Side-chain changes in a minibinder against a SnoaL-like domain-containing protein

The starting design was a 65-residue minibinder that laid two helices against a largely helical patch of its target, a SnoaL-like domain-containing protein. All structures and binding outcomes here were computed, and none was measured.

Target sequence: MTDWPTVHENVVRQFRIAWESPAPHAWDGFLDDSVRFVQPMLRDGIGPALWWEEFARTQALLPDLRVEVLRWAGVKENVFIHIRFSATAGGRPLSWEAVDLLKLSPDGRLLFRESFFDSVPPATALLLRPRVWLRWWRSGVGPLTTRRRFLPPIHPTN

Starting design: MTREDIEEMLQEAFDGLDDIVEPLLEAIKKSGENAPKLKRLLVETQLSIPGAAGDFYEKAVKIVE

The two are predicted to dock like this:
């Protein structure tokens, strides 16, 4: 019988710790090799290598991105974490909230993460800050509206 | 001209545009009941500019390289 409450607390602690010094590899001890990611503004896909690439894109756009855990709850293999993202873009604050759904193995490895948030407010803020547009383009973070449609998946279907 | 020169030129243009957009947005915030519609118009007006600028960059780099 899996002690899910202990697994949940350990996973949320690891989540907080990784976000204290965020880097592409900060989550490696936590990620299952088959982990699946689904999220707005970045590519969906499978594996830690996808995470490293998409996090690096995010960090290229928002080098000071940080996360505050506002609350969380878990039931068996599922954990929902309500978070606030904060960063600076063009010398001005940028913030939005999300809920992350984590699905866990019994030993607390991450099998699936979906992030739920409205991307319109952060995208609108970036659209109103032309100073950051070249950085935004170079990062590959969507959506510049038409660019999201044209970004291929990391493992494109033919 | 080099790729870096093109990037610097675009960054200078974007900095200048930001210097226009920021005070305009502040004026829109002070426009009372019309602020949400005017902000939406500003966003819509700018929606295609980053894409067009990216297309210009890619073509310009090919010309100079």
């Amino acid at each position: 019988m899996t002690d899910w409450p202990t697994v949940h607390e350990n996973v949320v602690r690891q989540f907080r710790i990784a976000w204290e010094s965020p880097a592409p590899h900060a989550w490696d001890g936590f990620l299952d090799d088959s982990v699946r990611f689904v999220q707005p503004m970045l590519r969906d896909g499978i594996g830690p290598a996808l995470w490293w690439e998409e996090f690096a894109r995010t960090q290229a756009l928002l080098p000071d991105l940080r996360v505050e855990v506002l609350r969380w709850a878990g039931v068996k293999e599922n954990v929902f974490i309500h978070i606030r993202f904060s960063a600076t873009a063009g010398g001005r604050p940028l913030s939005w909230e999300a809920v992350d759904l984590l699905k866990l193995s019994p030993d607390g490895r991450l099998l699936f993460r979906e992030s739920f948030f409205d991307s319109v407010p952060p995208a609108t803020a970036l659209l109103l800050r032309p100073r950051v547009w070249l950085r935004w383009w170079r990062s590959g973070v969507g959506p510049l509206t038409t660019r999201r449609r044209f970004l291929p998946p990391i493992h494109p279907t033919n | 001209m080099t790729r870096e020169d093109i990037e610097e030129m675009l960054q200078e243009a974007f900095d200048g545009l930001d210097d226009i957009v920021e005070p305009l947005l502040e004026a829109i915030k002070k426009s009372g009941e019309n602020a949400p519609k005017l902000k939406r118009l500003l966003v819509e007006t700018q929606l295609s500019i980053p894409g067009a600028a990216g297309d210009f960059y890619e073509k310009a780099v090919k010309i100079v390289e």

On helix 1, binder residues E7, D15, D18, D19 and E22 formed salt bridges with the target's R92, R131 and R138, while F14 and L17 rested against its P130 and W133. Helix 2 covered a nonpolar stretch of the target that included L127, L128 and W133. Each variant changed the binder alone and was built from and compared with the reference, the best design up to that point.

In the predictions, D18F appeared to compromise binding severely. D18 had formed salt bridges with target R92 and R131 and a hydrogen bond to the R131 backbone. A phenyl ring can do neither, which may explain why the variant could not be placed reliably.

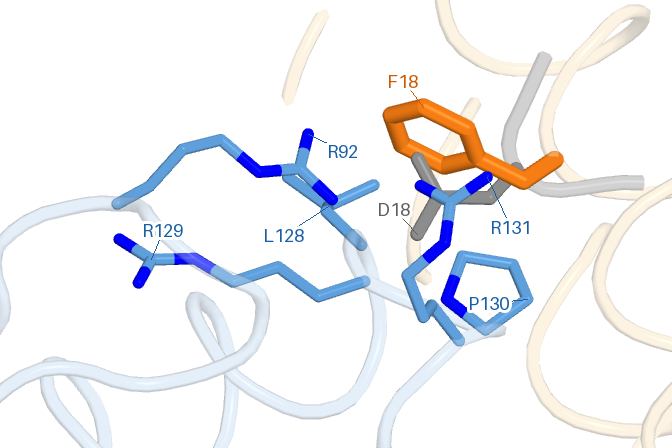
D18F overlaid on the reference pose near target R92 and R131, with the old side chain gray, the new one orange and target residues blue. Each close-up shows one of several predicted models, with close polar atoms joined by dashes; the text goes by what most predictions agree on, which may be fewer bonds.

G54S probably impaired binding heavily, going by the prediction. G54, on helix 2, had only grazed target W137, and the serine variant had no dependable placement. A small polar hydroxyl may be a poor partner for the indole ring, though so faint a contact explains little.

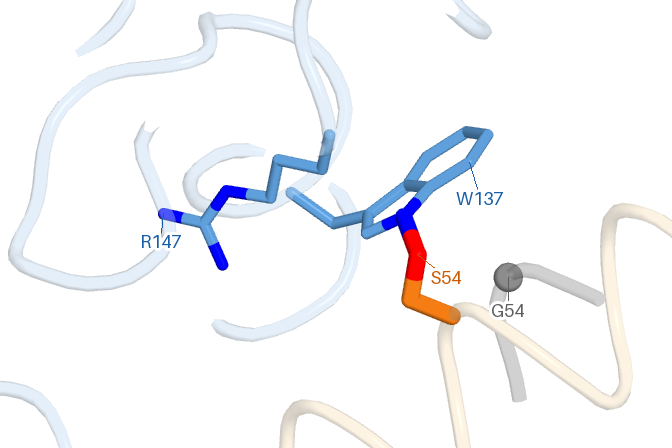
G54S beside target W137 and R147.

Predicted affinity for the I49D variant went down sharply. I49 had rested against target W133, and with aspartate the binding mode became uncertain. Burying a carboxylate against an aromatic ring costs it water without supplying a counter-charge, a likely source of the loss.

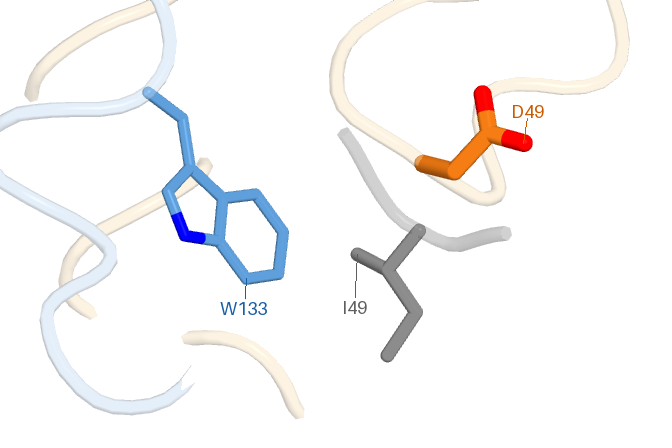
I49D beside target W133.

For the L47K variant, modelled affinity fell far below the reference. L47 had made a leucine-to-leucine contact with target L127. Lysine presumably suited that oily surface poorly, being flexible and charged at its tip, and no clear arrangement emerged.

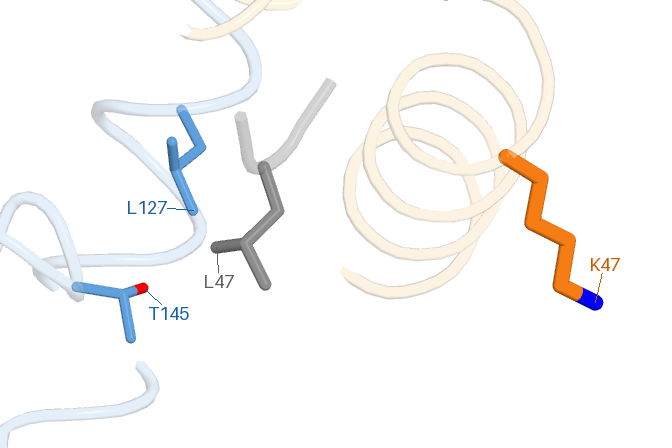
L47K overlaid on the reference pose near target L127 and T145.

With D15Y and Q46S together, binding was expected to decrease greatly. D15, on helix 1, had paired with target R131, and Q46, on helix 2, had leaned on target W133. One change removed a charge and the other shortened a side chain, so either could have left the complex as ill-defined as it was.

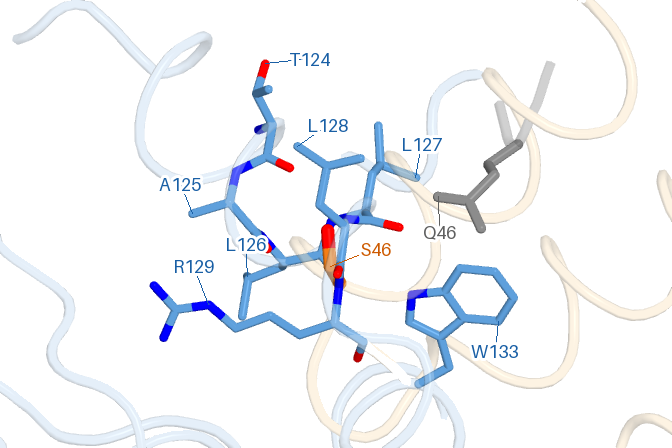
Q46S overlaid on the reference pose near target L127, L128 and W133.

As modelled, Q46N appeared to weaken binding drastically. Asparagine keeps the amide but is one methylene shorter, so it may have fallen short of target W133 in this design. The prediction gave no trustworthy geometry in which to check that.

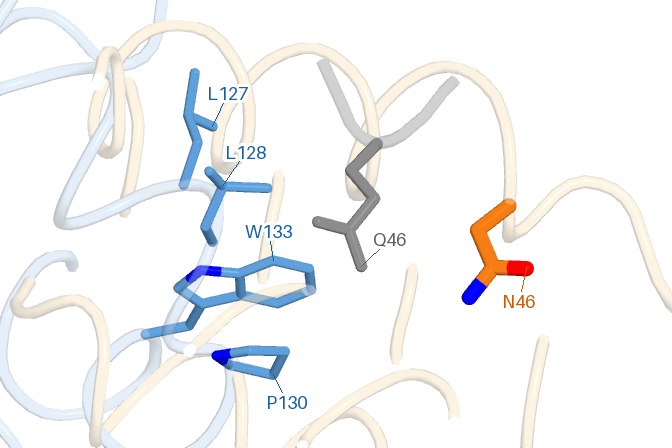
Q46N overlaid on the reference pose near target L127, P130 and W133.

Q46M with E58V probably impaired binding badly, as computed. The original side chains had touched target W133 and W137, respectively. Nonpolar replacements might seem suited to tryptophans, yet the variant found no settled position, and the old contacts do not show which change was responsible.

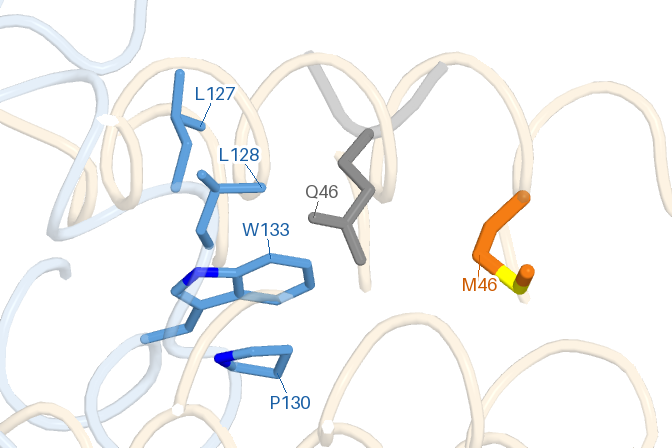
Q46M overlaid on the reference pose near target L127, P130 and W133.

Predicted affinity for the G54V variant went up by a wide margin. Where glycine had hardly reached target W137, valine sat against both W137 and L151. It probably filled a gap with nonpolar surface that serine could not offer. Elsewhere, binder Q46 gained a hydrogen bond to the target's L127 backbone, while binder P50 and E58 lost touch with target L127 and W137, respectively. This variant became the reference, and G54V was carried forward.

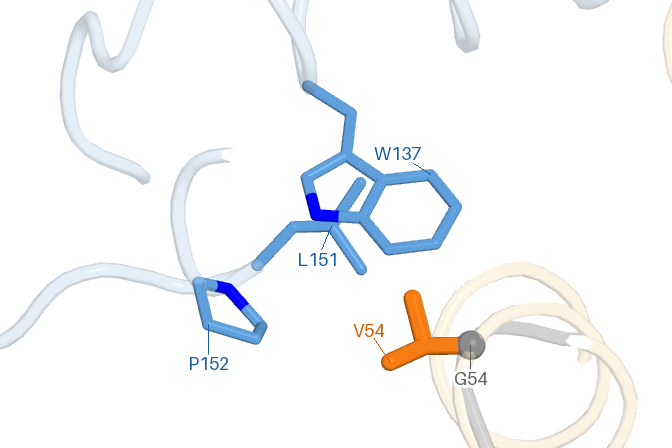
G54V near target W137, L151 and P152, with the old binder overlaid on the new pose.

For the variant with R3E and E7Q, computed affinity fell steeply. R3 had only brushed target N158, whereas E7 had held a salt bridge with target R138. Losing that charge pair is a plausible reason why no reliable complex formed, but the charge reversal at position 3 may also have mattered.

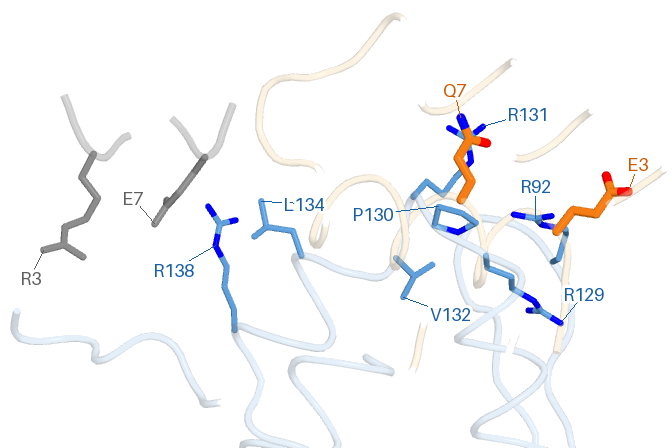
R3E and E7Q overlaid on the reference pose, with target R131, L134 and R138.

With L17Y and E22Q, binding was expected to drop far below the reference. L17 had nestled against target P130 and W133, and E22 had paired with target R92. The variant could not be positioned with any certainty. Tyrosine may have crowded the first site, and glutamine lacked the charge for the second, but their effects could not be separated.

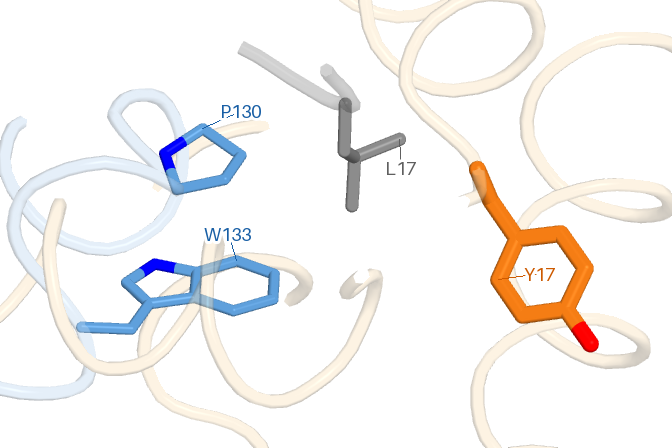
L17Y overlaid on the reference pose near target P130 and W133.

In the calculations, Q46L appeared to compromise binding severely. Q46 in this reference both touched target W133 and hydrogen-bonded to the target's L127 backbone. A leucine side chain cannot make that bond, which may have mattered in this particular design, whose leucine version had no dependable binding mode.

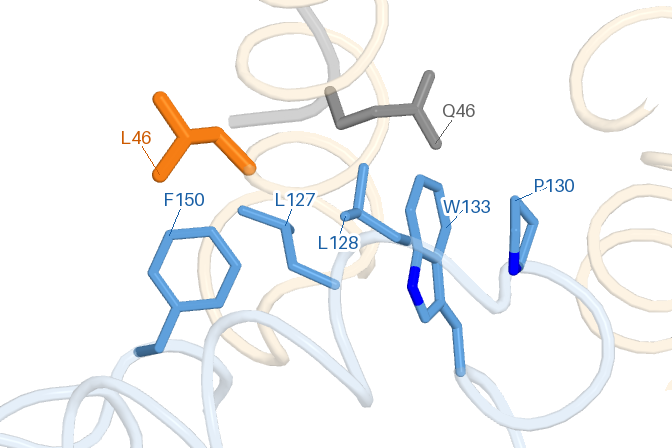
Q46L overlaid on the reference pose near target L127, L128 and W133.

D15Y on its own probably impaired binding greatly, by the prediction. It removed the salt bridge to target R131 and left the binder's placement unresolved. Tyrosine can stack against arginine, but here that seemed no substitute for a carboxylate. This change might also have sufficed to sink the earlier pairing with Q46S.

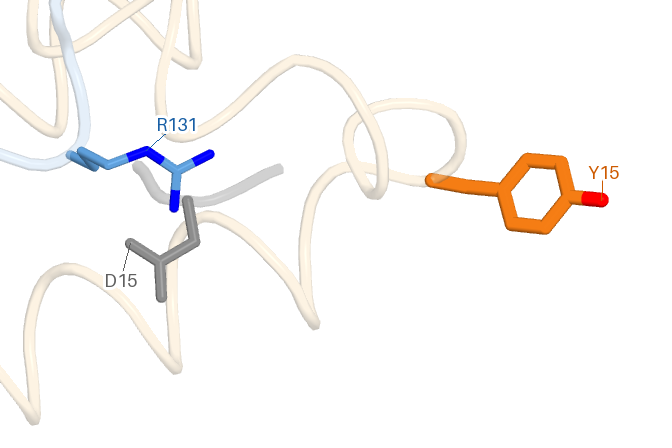
D15Y overlaid on the reference pose near target R131.

Predicted affinity for the L42V variant went down, plainly though not drastically. Valine still touched target L128, as leucine had. However, binder V21 lost its own contact with L128, and binder Q46 lost its hydrogen bond to the target's L127 backbone. The shorter side chain apparently loosened the surrounding fit.

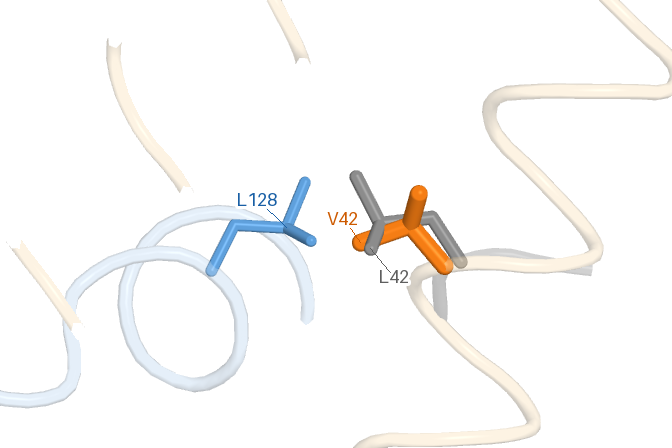
L42V beside target L128.

For the variant with F14V and D18Y, modelled affinity fell a long way. F14 had spanned target P130, W133 and L134, and D18 had tied together target R92 and R131. Valine offers much less surface and tyrosine no charge, and no credible arrangement remained. The result agreed with D18F, so it said little about F14V itself.

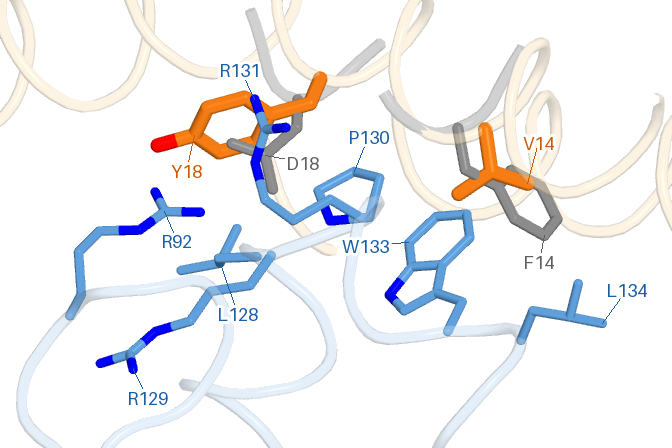
F14V and D18Y overlaid on the reference pose near target R92, P130, R131 and W133.

With I6V and P50N, binding was expected to increase clearly over the reference. Position 6 had no lasting target contact before or after. P50 had touched only target W133, whereas N50 reached L127, W133 and W137. Binder F14 and A53 also gained contact with target W137, and binder E58 with target F150. Proline cannot donate a backbone hydrogen bond, so replacing it may have let helix 2 settle closer, although neither change was tested alone. Both were carried forward in the new reference.

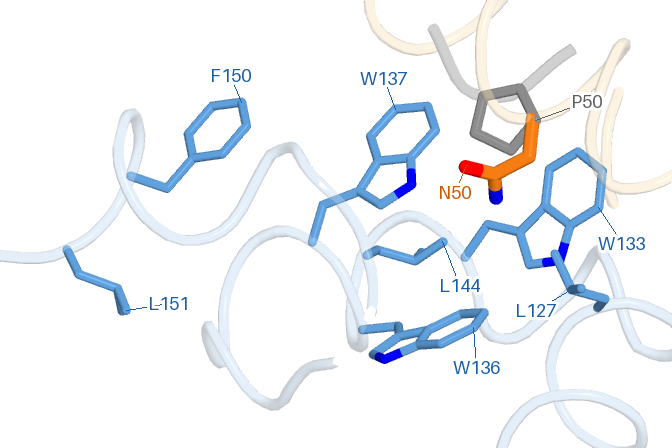
P50N among target L127, W133 and W137.

In the predictions, D19Y with V54L appeared to be neutral. Y19 gave up the salt bridge to target R131 and found no steady partner. L54 kept the contact with target W137 and added F150, which binder E58 no longer touched. Either both changes were tolerated or a gain offset a loss. The reference was kept.

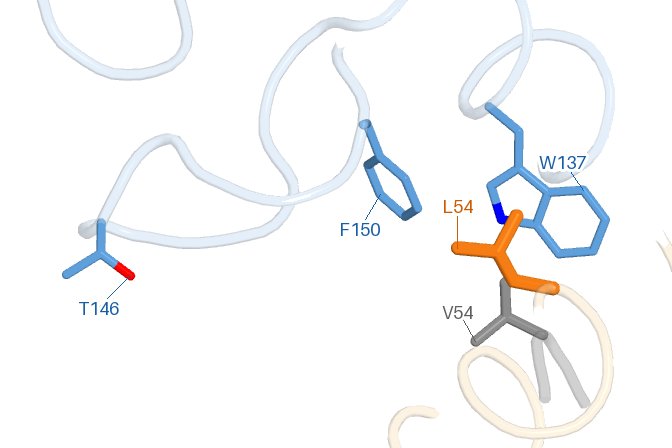
V54L near target W137, T146 and F150.

L17H with L47Y probably impaired binding heavily, as computed. L17 had lain against target P130 and W133, and L47 against target L127. Both were replaced by more polar, rigid rings, and the complex became poorly defined. The sites may prefer aliphatic side chains, but the loss could not be assigned to either one.

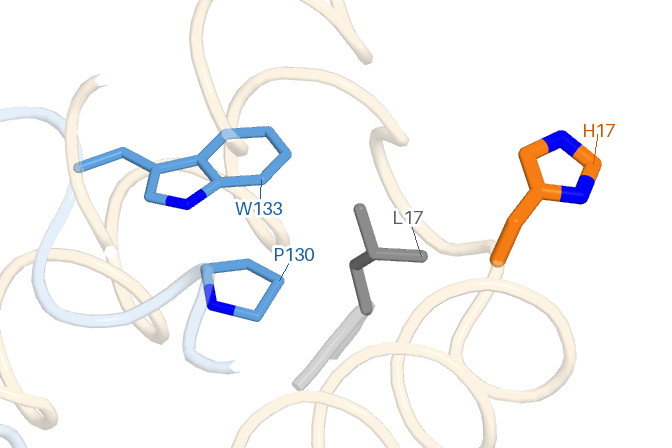
L17H overlaid on the reference pose near target P130 and W133.

Predicted affinity for the variant with E22I and Q46L stayed about the same. I22 still touched target R92, without the salt bridge. L46 lost the hydrogen bond and contact with target L127, but kept W133 and picked up L128. Q46L had been very costly earlier, so the accompanying E22I or the intervening I6V and P50N may have made it tolerable. Neither change was kept.

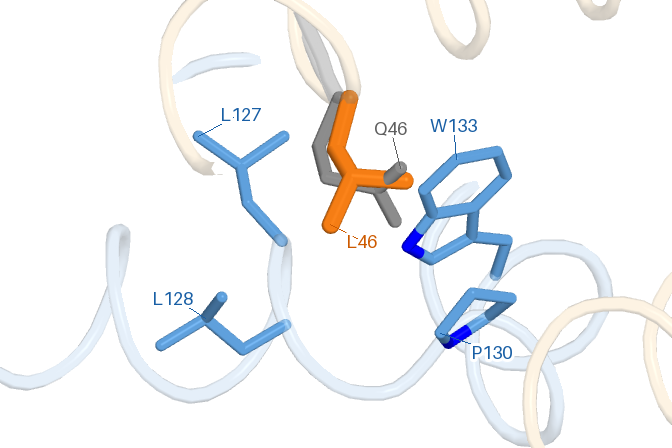
Q46L among target L127, L128, P130 and W133.

For the Q46Y variant, computed affinity stayed roughly level with the reference. Tyrosine lost the hydrogen bond to the target's L127 backbone, but kept contact with L127 and W133 and extended to L128 and P130. The broader nonpolar contact plausibly made up for the missing bond. The reference was kept.

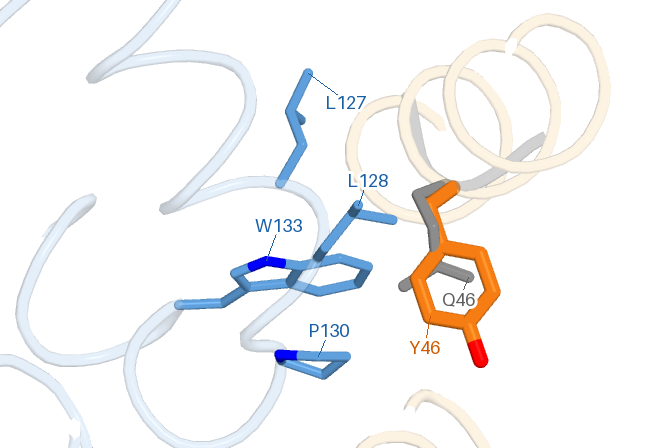
Q46Y among target L127, L128, P130 and W133.

The best design overall carried I6V, P50N and G54V. It was predicted to bind far better than the starting design, with a confidently modelled interface.

Final design: MTREDVEEMLQEAFDGLDDIVEPLLEAIKKSGENAPKLKRLLVETQLSINGAAVDFYEKAVKIVE

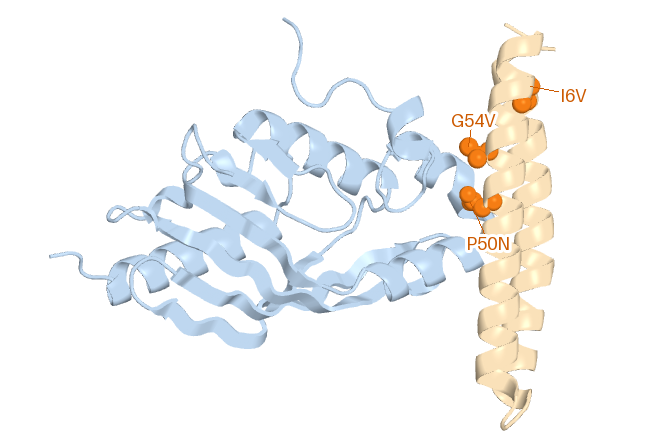
The whole final complex, with the target pale blue, the binder pale orange and side chains that differ from the start as orange spheres.

Against this target, the predictions favored acidic residues on helix 1 facing its arginines. The evidence was strongest for D15 and D18 at target R131 and R92, and less direct for E7 at R138. The charges at binder positions 19 and 22 were each given up in a paired variant without a net predicted cost.

The predictions also favored close nonpolar cover of the target's leucines and tryptophans. On the binder, that meant L42 at target L128, L47 at L127 and I49 at W133, with F14 and L17 at P130 and W133 supported only by paired changes. Target W137 was best served by an aliphatic side chain at position 54, valine or perhaps leucine, and asparagine was favored over proline at position 50 when accompanied by I6V. Glutamine was the safest choice at position 46, where large hydrophobic replacements were tolerated only after I6V and P50N were in place. The predictions argued against aromatic rings at 15 and 18, charges at 47 and 49, a shorter side chain at 42, and serine at 54.